# Antibody Fv designs against a Knr4/Smi1-like domain-containing protein

Target sequence: MWKDYFQGISKDCIFSTPATKDEIDKVESLLNVSLPQEFKEIIFETNGVKESGLGLIWPLERIINENKHYRDGVLEEYYMPFGNLVFFADSGIGDLFAFPVAQDGVCRDDVFVWNHINDSRMWVAPSVTTYAEWWLNGNLEI

Starting Fv: VH: EVQLVESGGGLIQPGGSLRLSCAASGLISIISAMSWVRQAPGKGLEWVSVLDIVGRTNYAGSVKGRFTISRDNSKNTLYLQMNSLRAEDTAVYYCARPPSINGSPVWGQGTTVTVSS VL: DIQMTQSPSSLSASVGDRVTITCRASQSRPYFLNWYQQKPGKAPKLLIYAAKKLESGVPSRFSGSGSGTDFTLTISSLQPEDFATYYCQQYLGDGPMTFGPGTKVDIK

A model of the two together, with the target as the first chain:
Amino acid sequence: MWKDYFQGISKDCIFSTPATKDEIDKVESLLNVSLPQEFKEIIFETNGVKESGLGLIWPLERIINENKHYRDGVLEEYYMPFGNLVFFADSGIGDLFAFPVAQDGVCRDDVFVWNHINDSRMWVAPSVTTYAEWWLNGNLEI
Amino acid sequence: EVQLVESGGGLIQPGGSLRLSCAASGLISIISAMSWVRQAPGKGLEWVSVLDIVGRTNYAGSVKGRFTISRDNSKNTLYLQMNSLRAEDTAVYYCARPPSINGSPVWGQGTTVTVSS
Amino acid sequence: DIQMTQSPSSLSASVGDRVTITCRASQSRPYFLNWYQQKPGKAPKLLIYAAKKLESGVPSRFSGSGSGTDFTLTISSLQPEDFATYYCQQYLGDGPMTFGPGTKVDIK
């Protein structure tokens, strides 16, 4: 159970109702991507994960809204396009965590952080579950 | 190197209006999430407003409805429009860029707003 | 909304003393808990971020600790340039930034 995994990392994790297949399909259709399998397994158990008020993994509705905002072209004067990223969590200070997207629309399993000050896109973890563990334990390094 | 310079402060009567400016200087026109923070004489720091990267805004309850944060990307300048000013709005106003995971915050030097009869 | 308290509100100490300032937040957000130093007439200066991490260029006599809702700034050996007001601060990325009320450190 993914909920047990997250509670094993931090007892302060808060879970939501599971997402439906239709809700996941809607996100993939609207963003024209295939989300990582492990991420979908988590979302089928809990539509987002909060820890001590932090959005550790965003619920699907937020993923849609945030990615549509970043992909609408308004920011392209200042940043490289965002179509190669799917944002799924924030750092709480403006930097965002993302799955990279391959040319066929398939998200990779690894996690990058987007630095909103200098537009860097840096690898930070090999999977969403490793990201969550390292972030909550203070071991995520940039 | 990014520097923030506030301007537009001054003496104003209650009920009046002022617009503060925060010019970001340096080589890059990229605008990050930006905040206004104020400090009344002899008091602590109080957050006033934030404008995030995608243009969403939020305000402290004490200023909501009277203050408006905005940005002119072509001028790399953040604004705070202050209407219906009250004596309790008297403060030094700072603009600030918060830190990123691997970047330091930037604070301006502040501009003073005095609201008195 | 996050509410913050600090203790003590002021203190006096001698050069060389160990100084401890505490901050209590209404919510546990250690990644977003910062400590600032402010001297009269100057903008705030970041000392500690993510509760424990020392900002570049800050002397090693400053340290942060704590978890959950209770956080501590420690100055291991107070220097004359350290008298200032110290603020804890939590940044809530899509909501308000919250500062503690401050702790004034005076040299005896």
């Amino acid at each position: 159970m993914w909920k047990d995994y997250f509670q094993g990392i931090s007892k302060d994790c808060i879970f939501s109702t599971p997402a439906t297949k239709d809700e996941i399909d809607k996100v993939e259709s609207l963003l024209n991507v295939s989300l990582p399998q492990e991420f979908k397994e988590i979302i089928f158990e809990t539509n987002g994960v909060k820890e001590s008020g932090l959005g550790l993994i965003w619920p699907l509705e937020r993923i849609i809204n945030e990615n549509k905002h970043y992909r609408d072209g308004v920011l392209e004067e200042y940043y490289m396009p965002f179509g190669n990223l799917v944002f799924f969590a924030d750092s709480g200070i403006g930097d965002l965590f993302a799955f990279p997207v391959a040319q066929d629309g398939v998200c990779r399993d690894d996690v990058f952080v987007w630095n909103h000050i200098n537009d860097s896109r840096m690898w930070v973890a090999p999977s969403v579950t490793t990201y969550a563990e390292w972030w909550l334990n203070g071991n995520l390094e940039i | 190197e990014v520097q923030l310079v506030e301007s537009g402060g001054g003496l104003i009567q209650p009920g009046g209006s002022l617009r503060l400016s925060c010019a970001a200087s340096g080589l890059i026109s990229i605008i990050s999430a930006m905040s206004w923070v104020r400090q009344a004489p002899g008091k602590g720091l109080e957050w006033v407003s934030v404008l995030d990267i995608v243009g969403r805004t939020n305000y402290a309850g004490s200023v909501k409805g009277r203050f408006t944060i905005s940005r002119d990307n072509s001028k790399n300048t953040l604004y705070l429009q202050m209407n219906s000013l009250r004596a309790e709005d008297t403060a030094v106003y700072y603009c600030a860029r918060p830190p990123s995971i691997n970047g330091s915050p930037v604070w301006g030097q502040g501009t003073t707003v005095t609201v008195s009869s | 909304d996050i509410q913050m308290t600090q203790s003590p509100s002021s203190l006096s100490a001698s050069v060389g003393d160990r100084v401890t300032i505490t901050c209590r937040a209404s919510q546990s957000r250690p990644y977003f808990l910062n400590w600032y130093q402010q001297k009269p007439g100057k903008a705030p200066k970041l000392l500690i971020y993510a509760a424990k991490k020392l900002e570049s260029g800050v002397p090693s006599r400053f340290s942060g600790s704590g978890s959950g809702t209770d956080f501590t700034l420690t100055i291991s050996s107070l220097q004359p340039e350290d008298f200032a007001t110290y603020y804890c601060q939590q940044y809530l990325g899509d909501g308000p930034m919250t500062f503690g009320p401050g702790t004034k450190v005076d040299i005896k």

## The site

The site on this Knr4/Smi1-like domain-containing protein includes a helical stretch carrying R62, E66, H69 and Y70, the neighbouring Y78 and Y79, the S91–D95 loop, N115–I117, and the C-terminal region from W135 to I142. Binder residues are prefixed H: (heavy chain) or L: (light chain), and target residues have no prefix. Numbering is sequential along each chain and follows no antibody scheme.

All structures and binding outcomes here are computed predictions, and none has been measured. Each design adds substitutions to the best design so far and is compared with it.

## CDR-H3, CDR-L1 and the surface around W135

Design 1, H:R56Y + L:Y31I + L:G93L, scores far below the starting Fv. It yields no reliable complex, so only the old contacts offer clues. H:R56 in CDR-H2 forms a salt bridge with E66, which tyrosine cannot do. L:Y31 in CDR-L1 lies against W135 and G138 and hydrogen-bonds to the G138 backbone, whereas isoleucine has neither ring nor hydroxyl. Either loss could matter, as could the added bulk in CDR-L3 near G92.

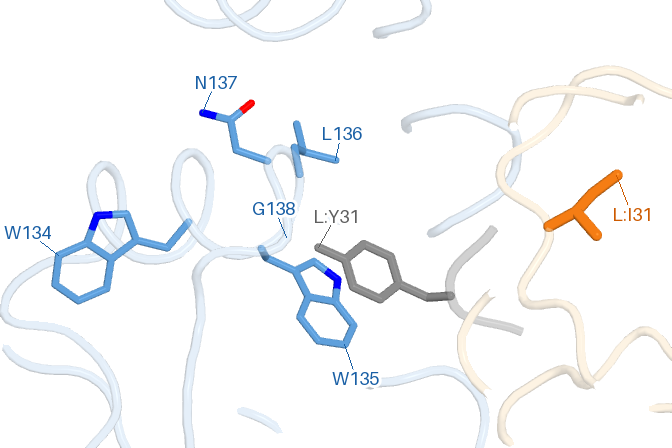
L:Y31I near W135 and G138, with the variant laid onto the earlier pose, the old side chain in gray, the new one in orange and target residues in blue. Only one of the repeated predictions is pictured each time, with dashes for its possible hydrogen bonds; the discussion ignores those that don't recur across predictions.

Design 2 makes H:A33V + H:I101L, and computed binding goes up. In CDR-H1, alanine only grazes H116, while valine packs against it and gains a backbone hydrogen bond. In CDR-H3, leucine keeps the isoleucine's contacts with S91, D95, W135 and I142, including the backbone hydrogen bond to D95, and also reaches I93. L:Y31 picks up L140. Modest improvements in nonpolar fit probably explain the gain, and both substitutions are carried forward.

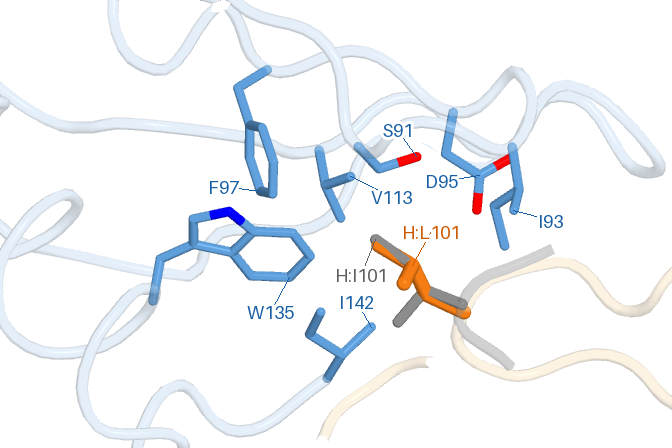
H:I101L among S91, I93, D95, W135 and I142.

Design 3, H:V33F + H:L101Y + L:G93E, is expected to be a weaker binder than design 2. The pose shifts, and H:F33 hardly contacts H116. H:Y101 keeps the backbone bond to D95 and the I142 contact but trades S91, I93 and W135 for M122, while H:N102 loses I142. L:E93 does gain a salt bridge with R62. The rings may be too large for spots that suit aliphatic side chains.

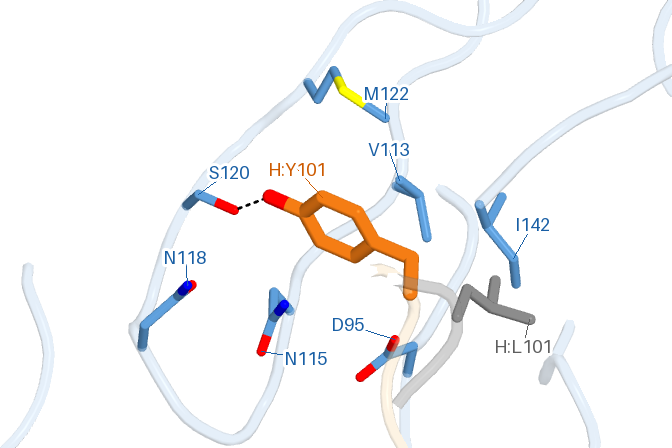
H:L101Y with D95, N115, M122 and I142.

With H:L101S + L:Y31L in design 4, the modelled interaction gets weaker. Serine adds a hydrogen bond to D95 but no longer packs against S91, I93 or W135. L:L31 touches L54, giving up the tyrosine's packing on W135, G138 and L140 and its bond to the L140 backbone. Both substitutions withdraw from W135, and the new polar contacts apparently do not compensate. Design 2 remains the best design so far.

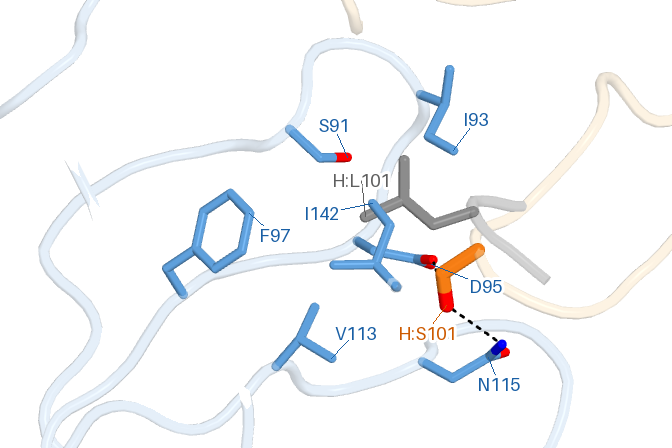
H:L101S with S91, I93, D95 and I142.

## Y78, Y79 and the G92–I93 loop

Design 5, H:I30R + H:P98I, is predicted to be beneficial. H:I30 in CDR-H1 has no stable contact, but the longer arginine hydrogen-bonds to the Y78 backbone and lies against Y79. Its neighbour H:I31 gains a backbone bond to Y79. In CDR-H3, a proline that only brushes I117 becomes an isoleucine packed against the hydrophobic I93. Either new contact could account for the gain, and both substitutions are kept.

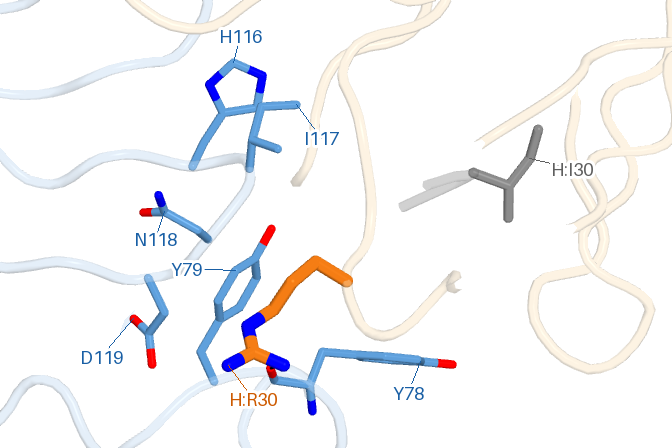
H:I30R near Y78 and Y79, with the old binder laid onto the new pose.

Design 6, H:R30I + H:I98P + L:G93T, is predicted to be neutral. The two reversions remove the contacts just gained, but L:T93 packs against G92 and I93 and hydrogen-bonds to the G92 backbone, where glycine makes only glancing contacts. This is design 2 plus the threonine, so matching design 5 suggests that a small polar side chain helps here. Design 5 stays the best design so far.

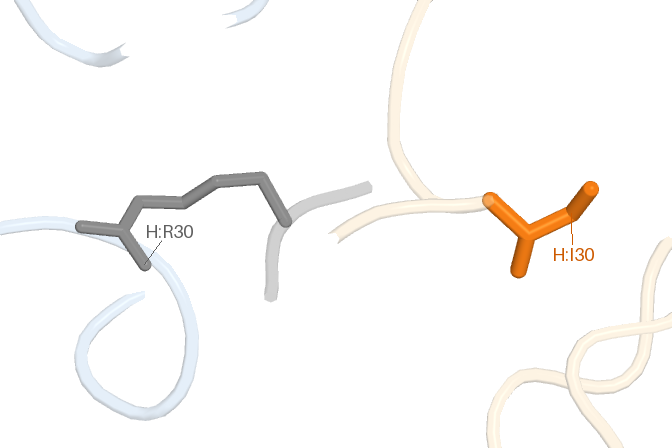
H:R30I, with the old binder laid onto the new pose and no target residue close enough to be drawn.

## The E66 helix and N115–I117

Design 7 carries H:V54R + H:S100G, and computed binding goes down sharply. Arginine in CDR-H2 keeps the valine's packing on H69 and Y70, and adds a salt bridge with E66 and a hydrogen bond to H69. Glycine in CDR-H3 gives up the serine's hydrogen bond to N115 and its packing on I117. Elsewhere, H:I31 loses its bond to Y79, H:R56 sits near the like-charged R62, and L:R29 pairs with E51. These mixed changes do not readily explain so large a drop.

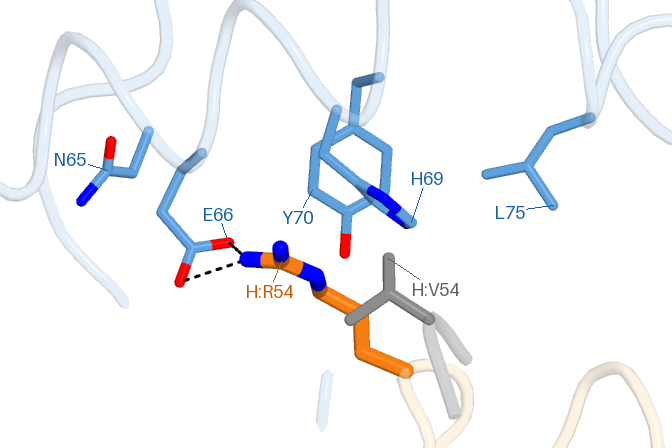
H:V54R beside E66, H69 and Y70.

Design 8, H:I53F + H:P99I + L:F32L, also scores far below design 5. H:F53 in CDR-H2 still contacts W114 and H116 but exchanges L75 for Y70 and G94. H:I99, like the proline, barely reaches the target. L:L32 in CDR-L1 packs on I93 instead of L54, S91 and W135. H:R97 loses I117 and H:I31 loses its bond to Y79, so the heavy-chain loops may be seated less well, though no single substitution can be blamed.

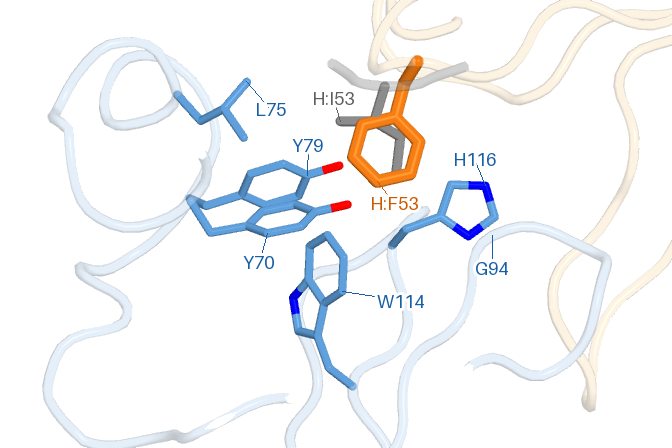
H:I53F among Y70, L75, G94, W114 and H116.

Design 9, H:S32H + H:S100E + H:N102I, is predicted to be strongly deleterious, and no dependable pose emerges. Beforehand, H:S32 and H:N102 only skim H116 and I142 respectively, while H:S100 bonds to N115 and rests on I117. Glutamate at H:100 would bring a larger, negative side chain near D95, which is one possible cause.

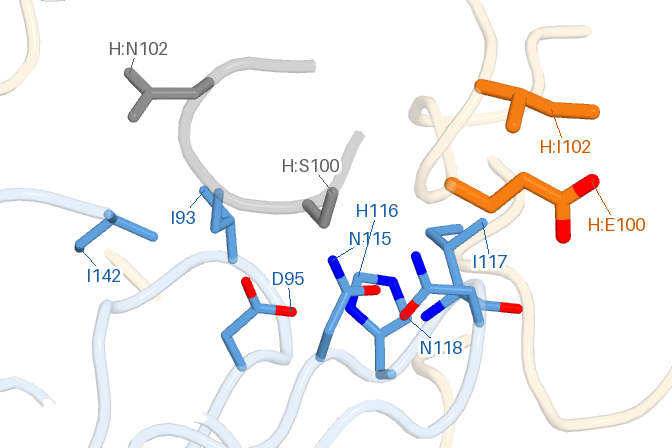
H:S100E + H:N102I near D95, N115, I117 and I142, with the variant laid onto the earlier pose.

With H:V54R + L:P30K + L:F32L, design 10 is expected to be a stronger binder than design 5. H:R54 again pairs with E66 and hydrogen-bonds to H69 while packing on H69 and Y70. L:K30 reaches G138, where proline has no lasting contact, and L:L32 again moves onto I93. H:N73 gains a hydrogen bond to Y78. H:V54R and L:F32L each appear earlier in a much poorer design, so their effect seems to depend on the accompanying changes. All three substitutions are carried forward.

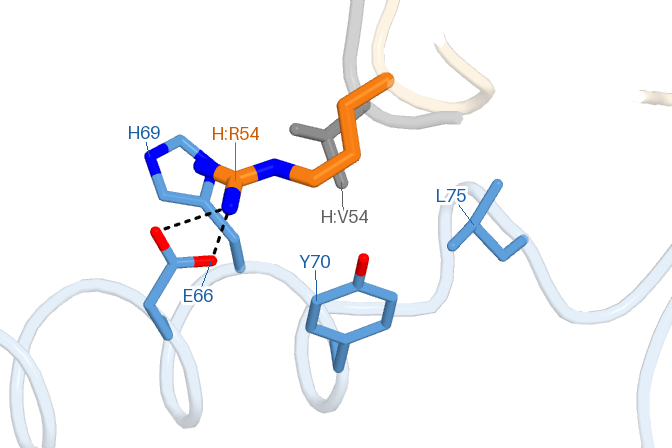
H:V54R with E66, H69, Y70 and L75.

## CDR-H3, CDR-L3 and their neighbours

In design 11, H:P99N + H:L101K + L:D94Y, the modelled interaction gets much weaker, and the complex cannot be placed with confidence. H:P99 and L:D94 have only marginal contacts in design 10, whereas H:L101 is nestled against I93, W135 and I142. Putting a charge among those nonpolar residues is a plausible cause, even with D95 nearby.

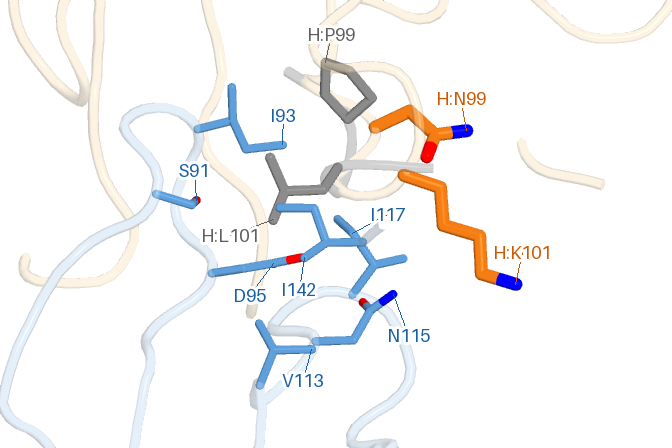
H:L101K + H:P99N near I93, D95, I117 and I142.

Design 12, H:I53L + H:N102E + L:G93R, scores far below design 10 and likewise lacks a trustworthy pose. The substitutions reshape a side chain fitted against Y70, Y79, W114 and H116, and put a negative charge where H:N102 hydrogen-bonds to the C-terminal I142. They also place an arginine at a position from which glutamate reaches R62 in design 3. Poor fit and charge repulsion are both possible.

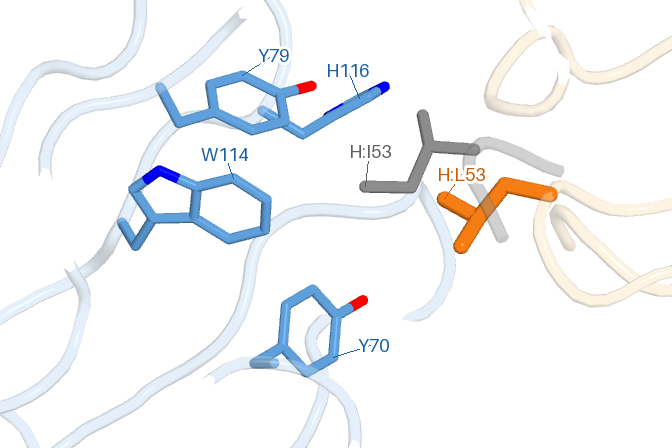
H:I53L among Y70, Y79, W114 and H116.

Design 13 introduces H:S29I + H:S100G + L:K52D, and computed binding goes up. Neither H:29 in CDR-H1 nor L:52 in CDR-L2 has a steady target contact before or after. H:G100 again gives up the N115 bond and I117 packing. Elsewhere, H:R54 adds packing on E66, H:I53 exchanges W114 for L75, and L:Q27 moves from S52 to L54. The contacts do not clearly explain the gain, but the serine is evidently dispensable here, and the pair from design 7 is tolerated in this background. All three substitutions are kept.

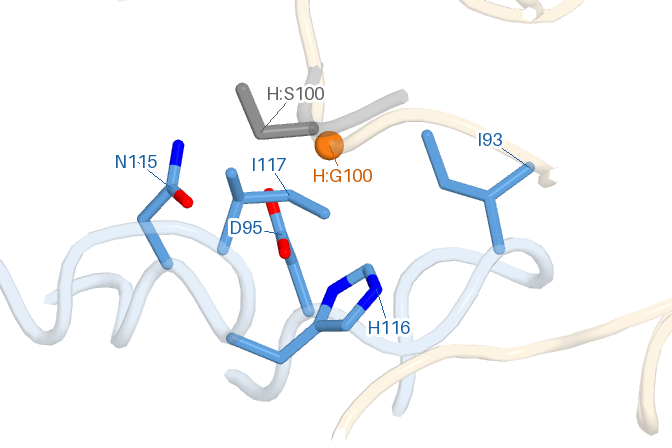
H:S100G near I93, D95, N115, H116 and I117.

Design 14, H:P99E + L:D94G + L:P96T, scores above design 13. H:E99 only brushes I93 and I117, and L:96 has no stable contact as either residue. L:D94G removes a salt bridge with R62 but also takes a negative charge away from D90. Relief of that repulsion may help, as may the freer loop backbones after two prolines are replaced. These substitutions are also kept.

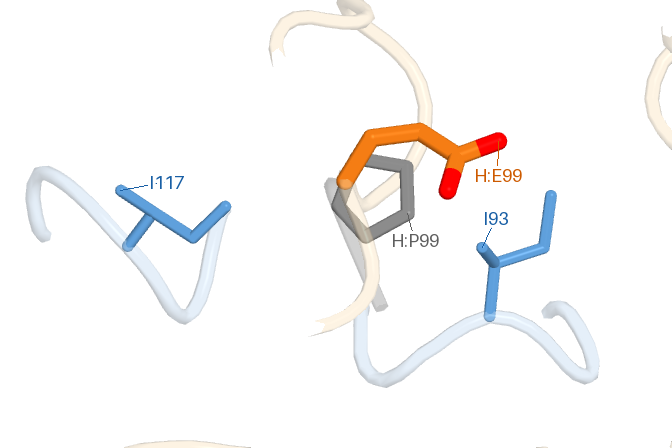
H:P99E beside I93 and I117.

## What the target wants

Design 14 is the overall best. It scores far above the starting Fv and has a confidently predicted interface.

Final Fv: VH: EVQLVESGGGLIQPGGSLRLSCAASGLIIRISVMSWVRQAPGKGLEWVSVLDIRGRTNYAGSVKGRFTISRDNSKNTLYLQMNSLRAEDTAVYYCARIEGLNGSPVWGQGTTVTVSS VL: DIQMTQSPSSLSASVGDRVTITCRASQSRKYLLNWYQQKPGKAPKLLIYAADKLESGVPSRFSGSGSGTDFTLTISSLQPEDFATYYCQQYLGGGTMTFGPGTKVDIK

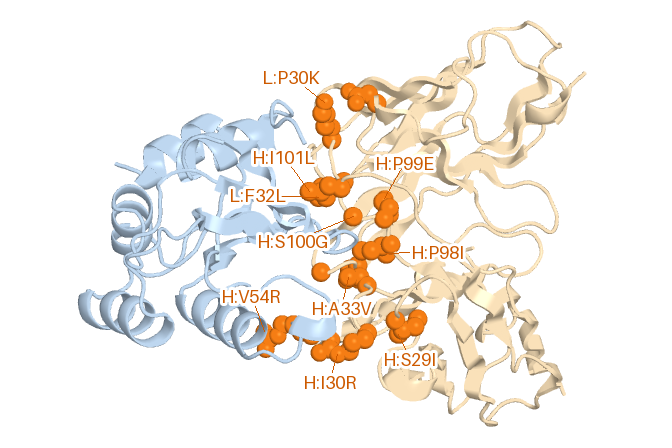
The whole final complex, with the target in pale blue, the binder in pale orange and side chains that differ from the start as orange spheres.

The predictions favor aliphatic side chains at the centre of the site: H:L101 against I93, W135 and I142, H:I98 on I93, and H:V33 and H:I53 on H116. They favor keeping L:Y31, which packs on W135 and hydrogen-bonds to the backbone from G138 to L140, and L:Y91, which lies on I93.

Around the edge, long basic side chains fit. H:R54 and H:R56 pair with E66, L:R29 pairs with E51, and L:K30 reaches G138. H:R30 joins H:I28 and H:I31 in covering Y78. Near G92, small residues such as glycine or threonine suit CDR-L3.

The predictions argue against aromatic, small polar or charged residues at H:101, phenylalanine at H:33 or H:53, aliphatic replacements for L:Y31, and large side chains at L:93. Each of these is tested only alongside other substitutions, so they are tendencies. An added salt bridge or hydrogen bond does not by itself raise predicted binding, particularly when nonpolar packing is lost with it.